# Binder swaps against an SCO family protein

The target is an SCO family protein from the Bacteroidota/Chlorobiota group.

Target sequence: MLRSHRFLPLVTWLFAGCQGISAPSLHGTLLEPPMDTPDFILQSVNGPVASTSFRGNLVVLTFGYTSCPDVCPATLARLARTLDLLGPQADEVQVLMITVDPERDTTERLARYTRAFDERFIGLSGTPGEIAAVAADFGVFYDRVEGSSANDYMVDHSATTFVLNREGDTWLLWPFDTSPDEMASDLRQLIRAS

Starting minibinder: QEDRKFQKIQEEINILYLQILKFVRKNKDNPEIVKKAVKVFQKIIRKQRYQIEKFFKKNKDSGHPARFFKKVFDFYEIKLLKVAQ

Co-folded model of the target and the binder:
Amino acid sequence: MLRSHRFLPLVTWLFAGCQGISAPSLHGTLLEPPMDTPDFILQSVNGPVASTSFRGNLVVLTFGYTSCPDVCPATLARLARTLDLLGPQADEVQVLMITVDPERDTTERLARYTRAFDERFIGLSGTPGEIAAVAADFGVFYDRVEGSSANDYMVDHSATTFVLNREGDTWLLWPFDTSPDEMASDLRQLIRAS
Amino acid sequence: QEDRKFQKIQEEINILYLQILKFVRKNKDNPEIVKKAVKVFQKIIRKQRYQIEKFFKKNKDSGHPARFFKKVFDFYEIKLLKVAQ
Repeated sequence: MLRSHRFLPLVTWLFAGCQGISAPSLHGTLLEPPMDTPDFILQSVNGPVASTSFRGNLVVLTFGYTSCPDVCPATLARLARTLDLLGPQADEVQVLMITVDPERDTTERLARYTRAFDERFIGLSGTPGEIAAVAADFGVFYDRVEGSSANDYMVDHSATTFVLNREGDTWLLWPFDTSPDEMASDLRQLIRAS
Repeated sequence: QEDRKFQKIQEEINILYLQILKFVRKNKDNPEIVKKAVKVFQKIIRKQRYQIEKFFKKNKDSGHPARFFKKVFDFYEIKLLKVAQ
């Protein structure tokens, strides 16, 4: 266990701007002001998807891959439960999964994978270069870890879940183990504030 | 609980990097300000790396969490070098 919070950022006050949401308890980490995040275009099973097509909605975005044994299916299961807890407010939220393993994750494979958790989810792929560019814009690390053969590999990746505001800017971050109740509570607050 | 603390640290590194990217994009027309800011962020990143590596060394942990954070810090330090260019 780390005993020190020396990790707490001195840099945070350097970037402090406008006053943000004065919520008593957000469970995620609020970026105040929201970070201007570049738009992207990636591929779904139904063709190209531009991030700008989700303007007006909150976007919940996760990076993962279909061969991930544990963290990715747990994340998607929690997100599916979160949308159930939101009820009608789920109509204001779009969940996206971007693969970090485009060589194995076809758009068809991603669609089958994500829809097994919730039919509203959209799985996105692209060329390796396109994925690397989008991941870099979100500061997402990933790296291939070789297994016993060329097609038997895992991908280490950042497990952070991103919440984009209605303008597509990064607004809130969740660690991978954020509960559905915590996520739903945060999303309700963000919906009301926007 | 140990996993939650490690994920919190990874999240804080991610937040810091995003803040660096935001600052650099906003100031891309002033390379001198960008260079100074990147140097400040590099010092912060290296201090964080030192504390985490010291923690793993003190606890004699060379397993997956230690290797994961080594790769995470390597990734962000390389990215910061490219941002300064």

Nothing here is measured in a lab: every structure and every outcome is a computed prediction.

## Helices 3 and 2

Carrying K71W, the binder is predicted to bind more weakly than the starting design. Its Lys71, on helix 3, lies against the target's Phe141 and forms a salt bridge with Asp143. Tryptophan is bulky and uncharged, so it cannot keep that bridge, and the model finds no reliable placement for the variant.

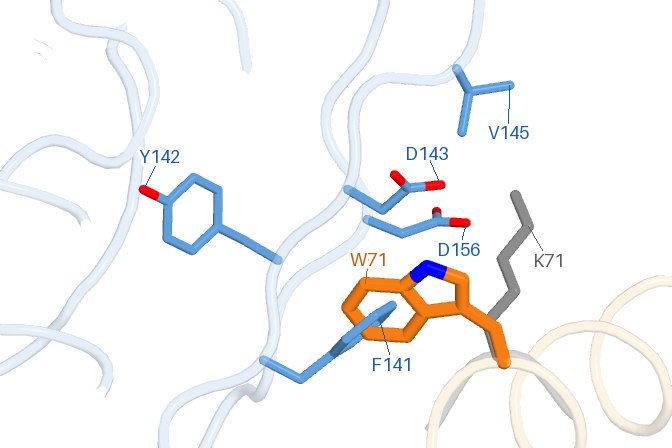
K71W laid onto the earlier pose near target Phe141 and Asp143, with the old side chain gray, the new one orange and target residues blue. Here and below, any dashes link polar atoms that lie close in one sampled model; the discussion ignores those that don't recur across predictions.

My read on I52V is probably no real difference in predicted affinity. Ile52 on binder helix 2 touches the target's Phe7, and the shorter valine makes no lasting contact, so this touch seems dispensable. The starting sequence remains the working design.

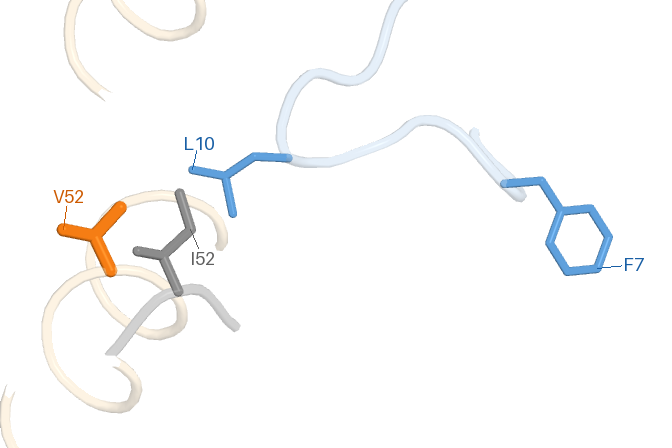
I52V beside target Phe7 and Leu10.

The F75L variant brings no predicted gain or loss and is set aside. The binder's Phe75 covers target Val140 and Phe141, while leucine, in a shifted pose, reaches only Phe141. A smaller hydrophobic side chain appears to be enough here.

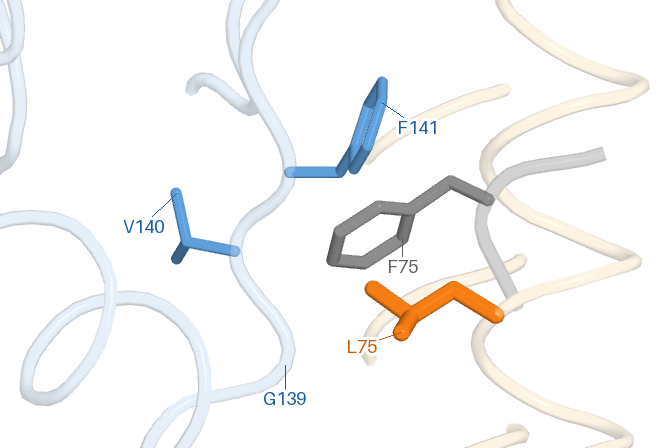
F75L with target Gly139, Val140 and Phe141.

## Helix 1 near Met35 and Phe138

With K22S, the binder is predicted to bind far more strongly, and this becomes the working design. Lys22 rests on the target's Pro33 and Met35; serine keeps only Met35. Elsewhere, binder Gln19 gains Met35 as Leu18 loses it, Asn14 meets target Gly139, and Phe75 reaches Ala136. Removing a long, charged side chain may let the helix settle better against this nonpolar stretch of loop.

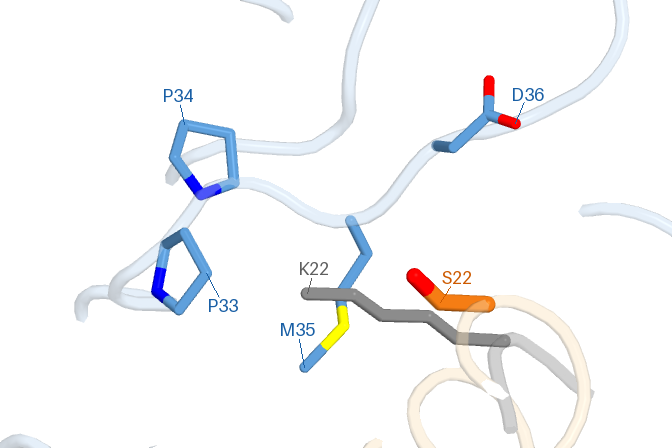
K22S beside the target segment from Pro33 to Asp36.

I read L18K as a large loss in predicted affinity. The binder's Leu18 sits against target Phe138, and with lysine there the model cannot settle on a pose. The likely cost is putting a charge into a hydrophobic contact, where it gives up water for little in return.

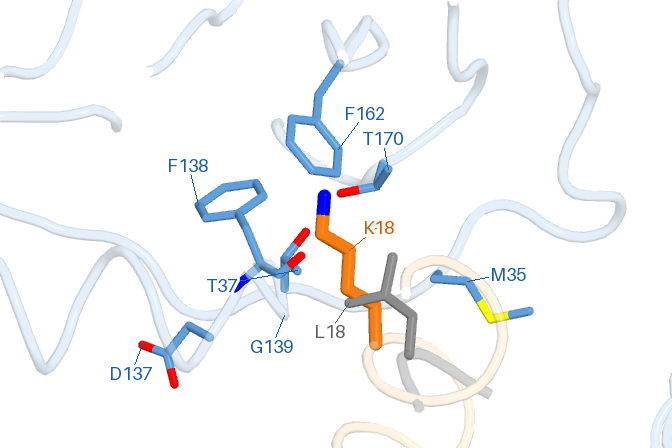
L18K laid onto the earlier pose, among target residues including Met35, Phe138 and Phe162.

## The edges of the interface

The K47Y variant is expected to bind worse and is dropped. Neither lysine nor tyrosine at this helix 2 position holds a steady contact with the target. The pose shifts, trading some helix 1 contacts for others, but the contacts do not explain the loss.

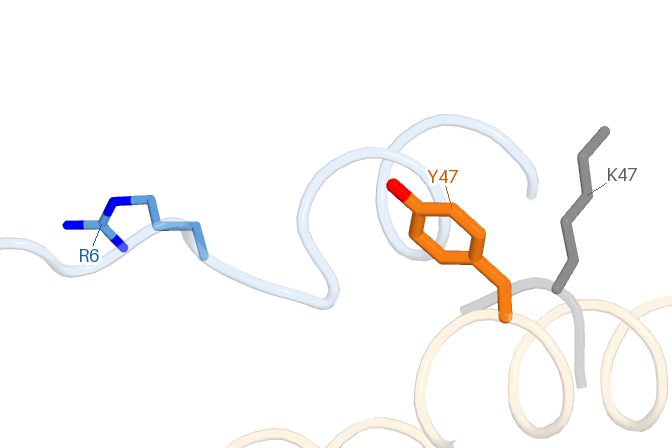
K47Y near target Arg6.

Carrying L16F, the binder is predicted to be no different from the working design, which stays. Neither side chain at this helix 1 position engages the target consistently. The pose shifts and sheds contacts also lost with K47Y, including binder Gln10's hydrogen bond to target Ser158. A lost contact need not mean a weaker design.

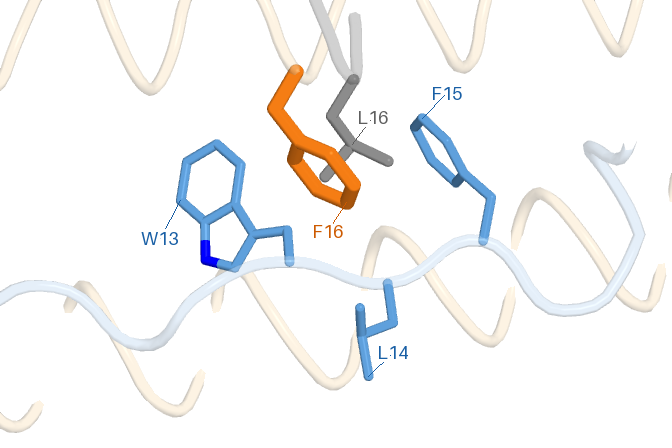
L16F near target Trp13, Leu14 and Phe15.

## Helix 3 and helix 2 side chains

My read on K71V is a probable loss in affinity. Valine only grazes the target's Phe141, the salt bridge to Asp143 is gone, and the pose moves. Since both a large and a small uncharged replacement fare worse, binder Lys71 probably suits this spot by combining a long nonpolar stem with a positive tip.

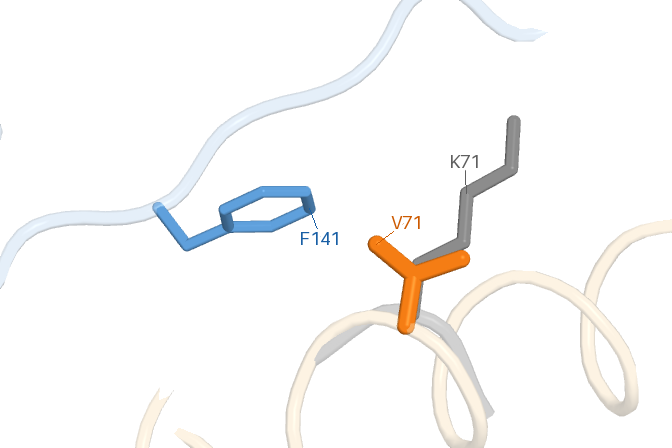
K71V by target Phe141, with the old binder laid onto the new pose.

The Q51N variant leaves predicted binding about level and is not kept. Gln51 on binder helix 2 only brushes target Arg6, and the shorter asparagine has no stable partner. Binder Gln48 and Ile52 also stop resting on Phe7, again suggesting that the target's N-terminal segment contributes little.

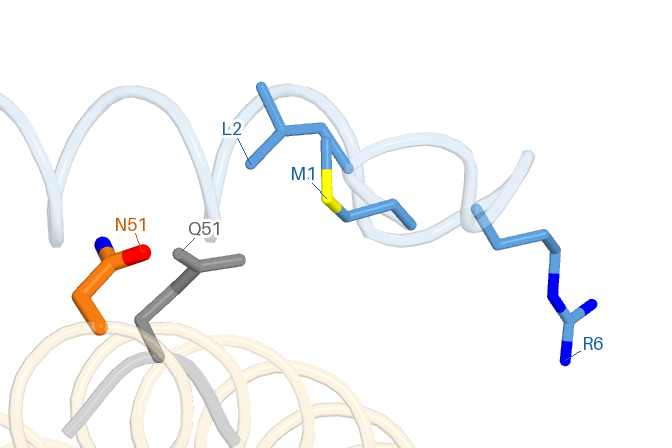
Q51N near target Met1, Leu2 and Arg6.

With Y76W, the binder is probably weaker than the working design. Tyr76 on helix 3 lies against the target's Gly139 and hydrogen-bonds to its backbone. Tryptophan keeps neither contact, and the pose shifts. Glycine leaves the backbone exposed, and tyrosine's ring and hydroxyl seem well shaped to use that opening.

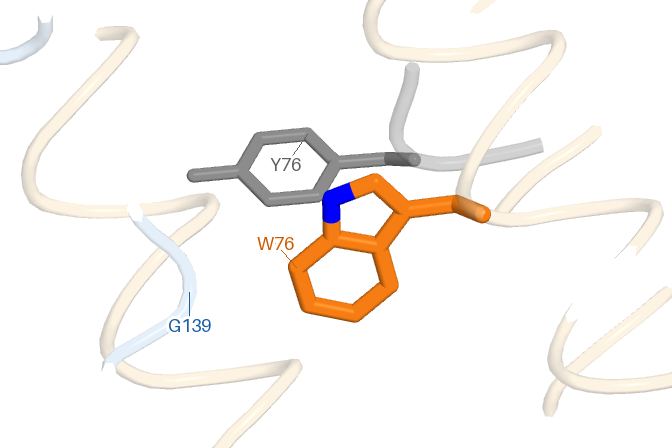
Y76W beside target Gly139.

For V40K, I expect no real change in affinity, so the swap is left behind. Val40 on binder helix 2 touches target Trp13, whereas lysine makes no persistent contact. Unlike at position 18, trading a hydrophobic side chain for a charge is tolerated, presumably because this contact is peripheral.

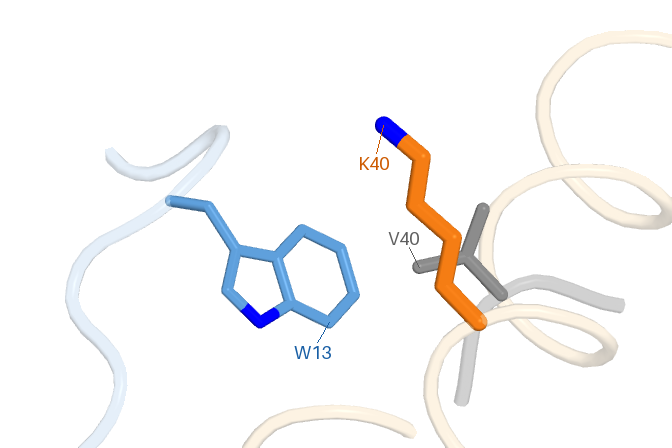
V40K beside target Trp13.

## Around Gly139 and Phe141

The N14H variant is predicted to bind far better and becomes the working design. Asn14 on helix 1 hydrogen-bonds to the backbone of target Phe138 and touches Gly139. Histidine does both and also reaches Thr160 and Phe162, so its ring plausibly fills more space while preserving the polar bond.

The pose shifts too. Binder Tyr17 gains a hydrogen bond to the backbone of target Ala136, Lys79 meets that same residue, and Arg25 exchanges a backbone bond at Asp36 for a salt bridge with Asp137. These may share in the gain.

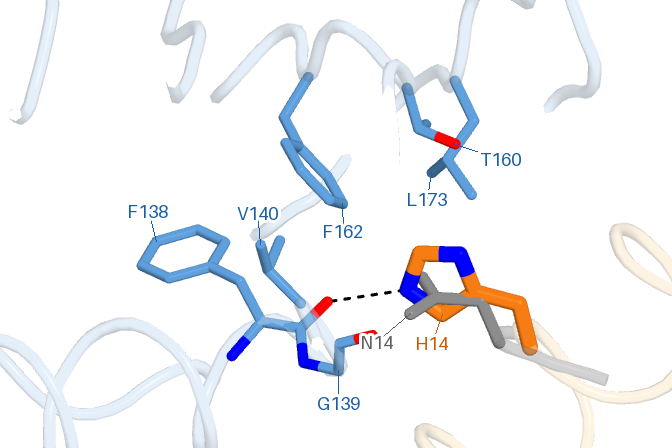
N14H among target residues including Phe138, Gly139, Thr160 and Phe162.

Carrying Y76W on this new background, the binder is predicted to be weaker. This time tryptophan keeps the hydrogen bond to the target's Gly139 backbone, but it loses tyrosine's close packing. In the shifted pose, binder His14 also leaves target Thr160. The hydrogen bond alone is apparently not enough.

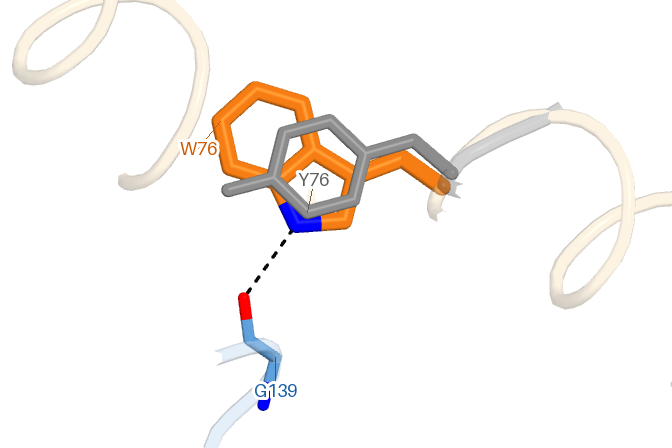
Y76W by target Gly139, with the old binder laid onto the new pose.

I read F68Y as making little difference to predicted affinity, and phenylalanine stays. Phe68 on binder helix 3 nestles against target Phe141, Asp156 and His157. Tyrosine trades His157 for Asp143 and adds a hydrogen bond to the Asp156 backbone. The pose shifts and binder Leu18 leaves target Phe138, so gains and losses may cancel.

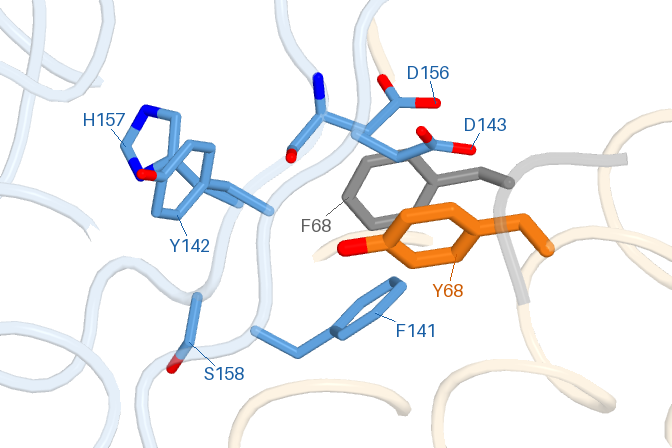
F68Y among target residues including Phe141, Asp143, Asp156 and His157.

The Y76L variant is predicted to bind far worse and is dropped. Leucine has neither an aromatic ring nor a hydrogen-bonding group, and it loses hold of target Gly139 as the pose moves. Tryptophan, which offers both in a different shape, costs less. Together these variants suggest that binder position 76 needs tyrosine's particular fit.

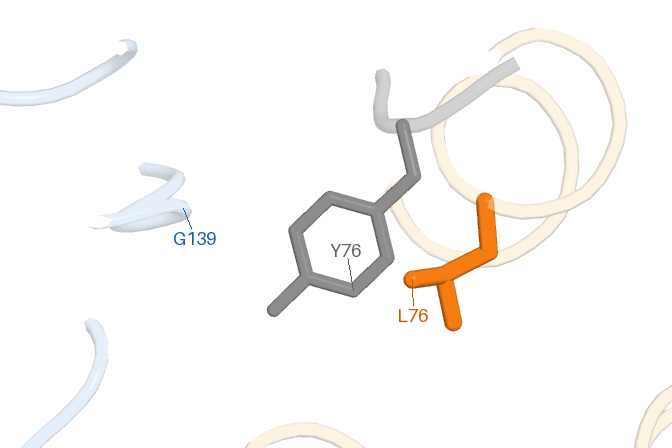
Y76L beside target Gly139.

With F68N, the binder is probably weaker than the working design. The small, polar asparagine gives up target Phe141 and His157 and only skims Val145 and Asp156 in a shifted pose. Because tyrosine is tolerated here, the missing ring is a likelier cause than polarity alone.

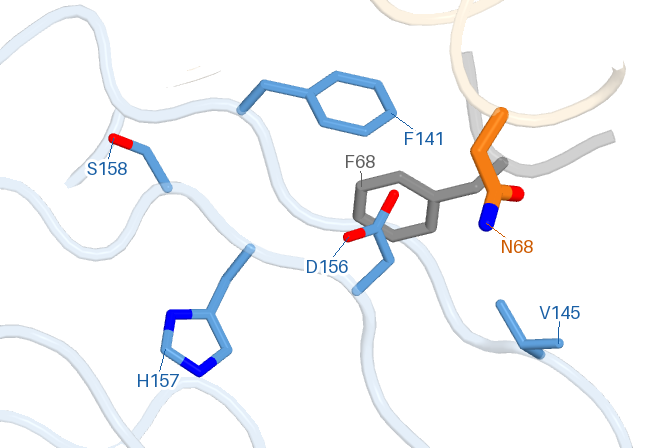
F68N among target residues including Phe141, Val145 and Asp156.

My read on V72T is a probable gain in affinity, and the swap is kept. Threonine replaces one methyl of the binder's Val72 with a hydroxyl and still sits against target Phe141. The only other change is that binder His64 stops packing against target Asp156, though a hydrogen bond joins them in the resulting model. The contacts offer no clear reason for the gain.

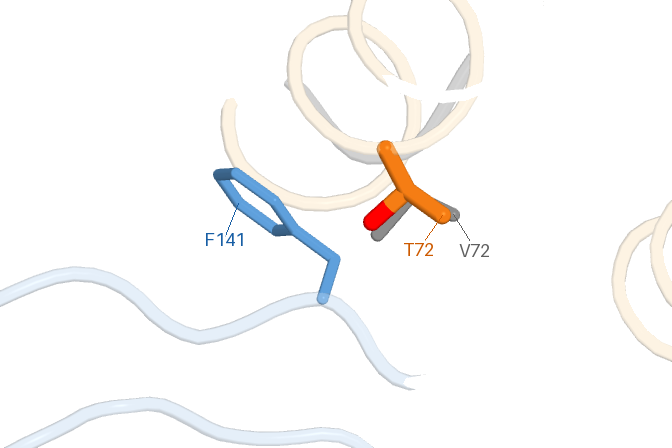
V72T beside target Phe141.

## The whole interface

The best design carries K22S, N14H and V72T. It is predicted to bind far better than the start, with a confidently modelled interface.

Final sequence: QEDRKFQKIQEEIHILYLQILSFVRKNKDNPEIVKKAVKVFQKIIRKQRYQIEKFFKKNKDSGHPARFFKKTFDFYEIKLLKVAQ

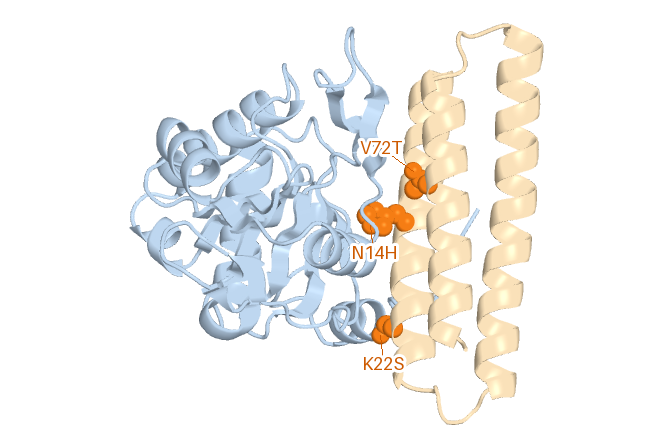
The final complex, with the target pale blue, the binder pale orange and side chains that differ from the start as orange spheres.

The predictions favor a binder whose helices 1 and 3 grip the target from Ala136 to Asp143. On helix 1, they favor histidine at 14, bonding to the Phe138 and Gly139 backbone while reaching Thr160 and Phe162. Position 18 does best with hydrophobic leucine against Met35 and Phe138, and position 22 with small serine. Binder Tyr17 and Arg25 add polar links to Ala136 and Asp137, though neither is tested by a swap.

On helix 3, the favored side chains surround target Phe141: an aromatic ring at 68, lysine at 71 to pair with Asp143, threonine at 72, and phenylalanine or leucine at 75. Tyrosine at 76 supplies both packing and a backbone bond at Gly139.

The predictions argue against a lysine at 18, losing the ring at 68, removing the charge at 71, or replacing Tyr76 with tryptophan or leucine. Swaps facing the target's N-terminal segment bring no predicted gain, and K47Y shows that even a position without a steady contact can carry a cost.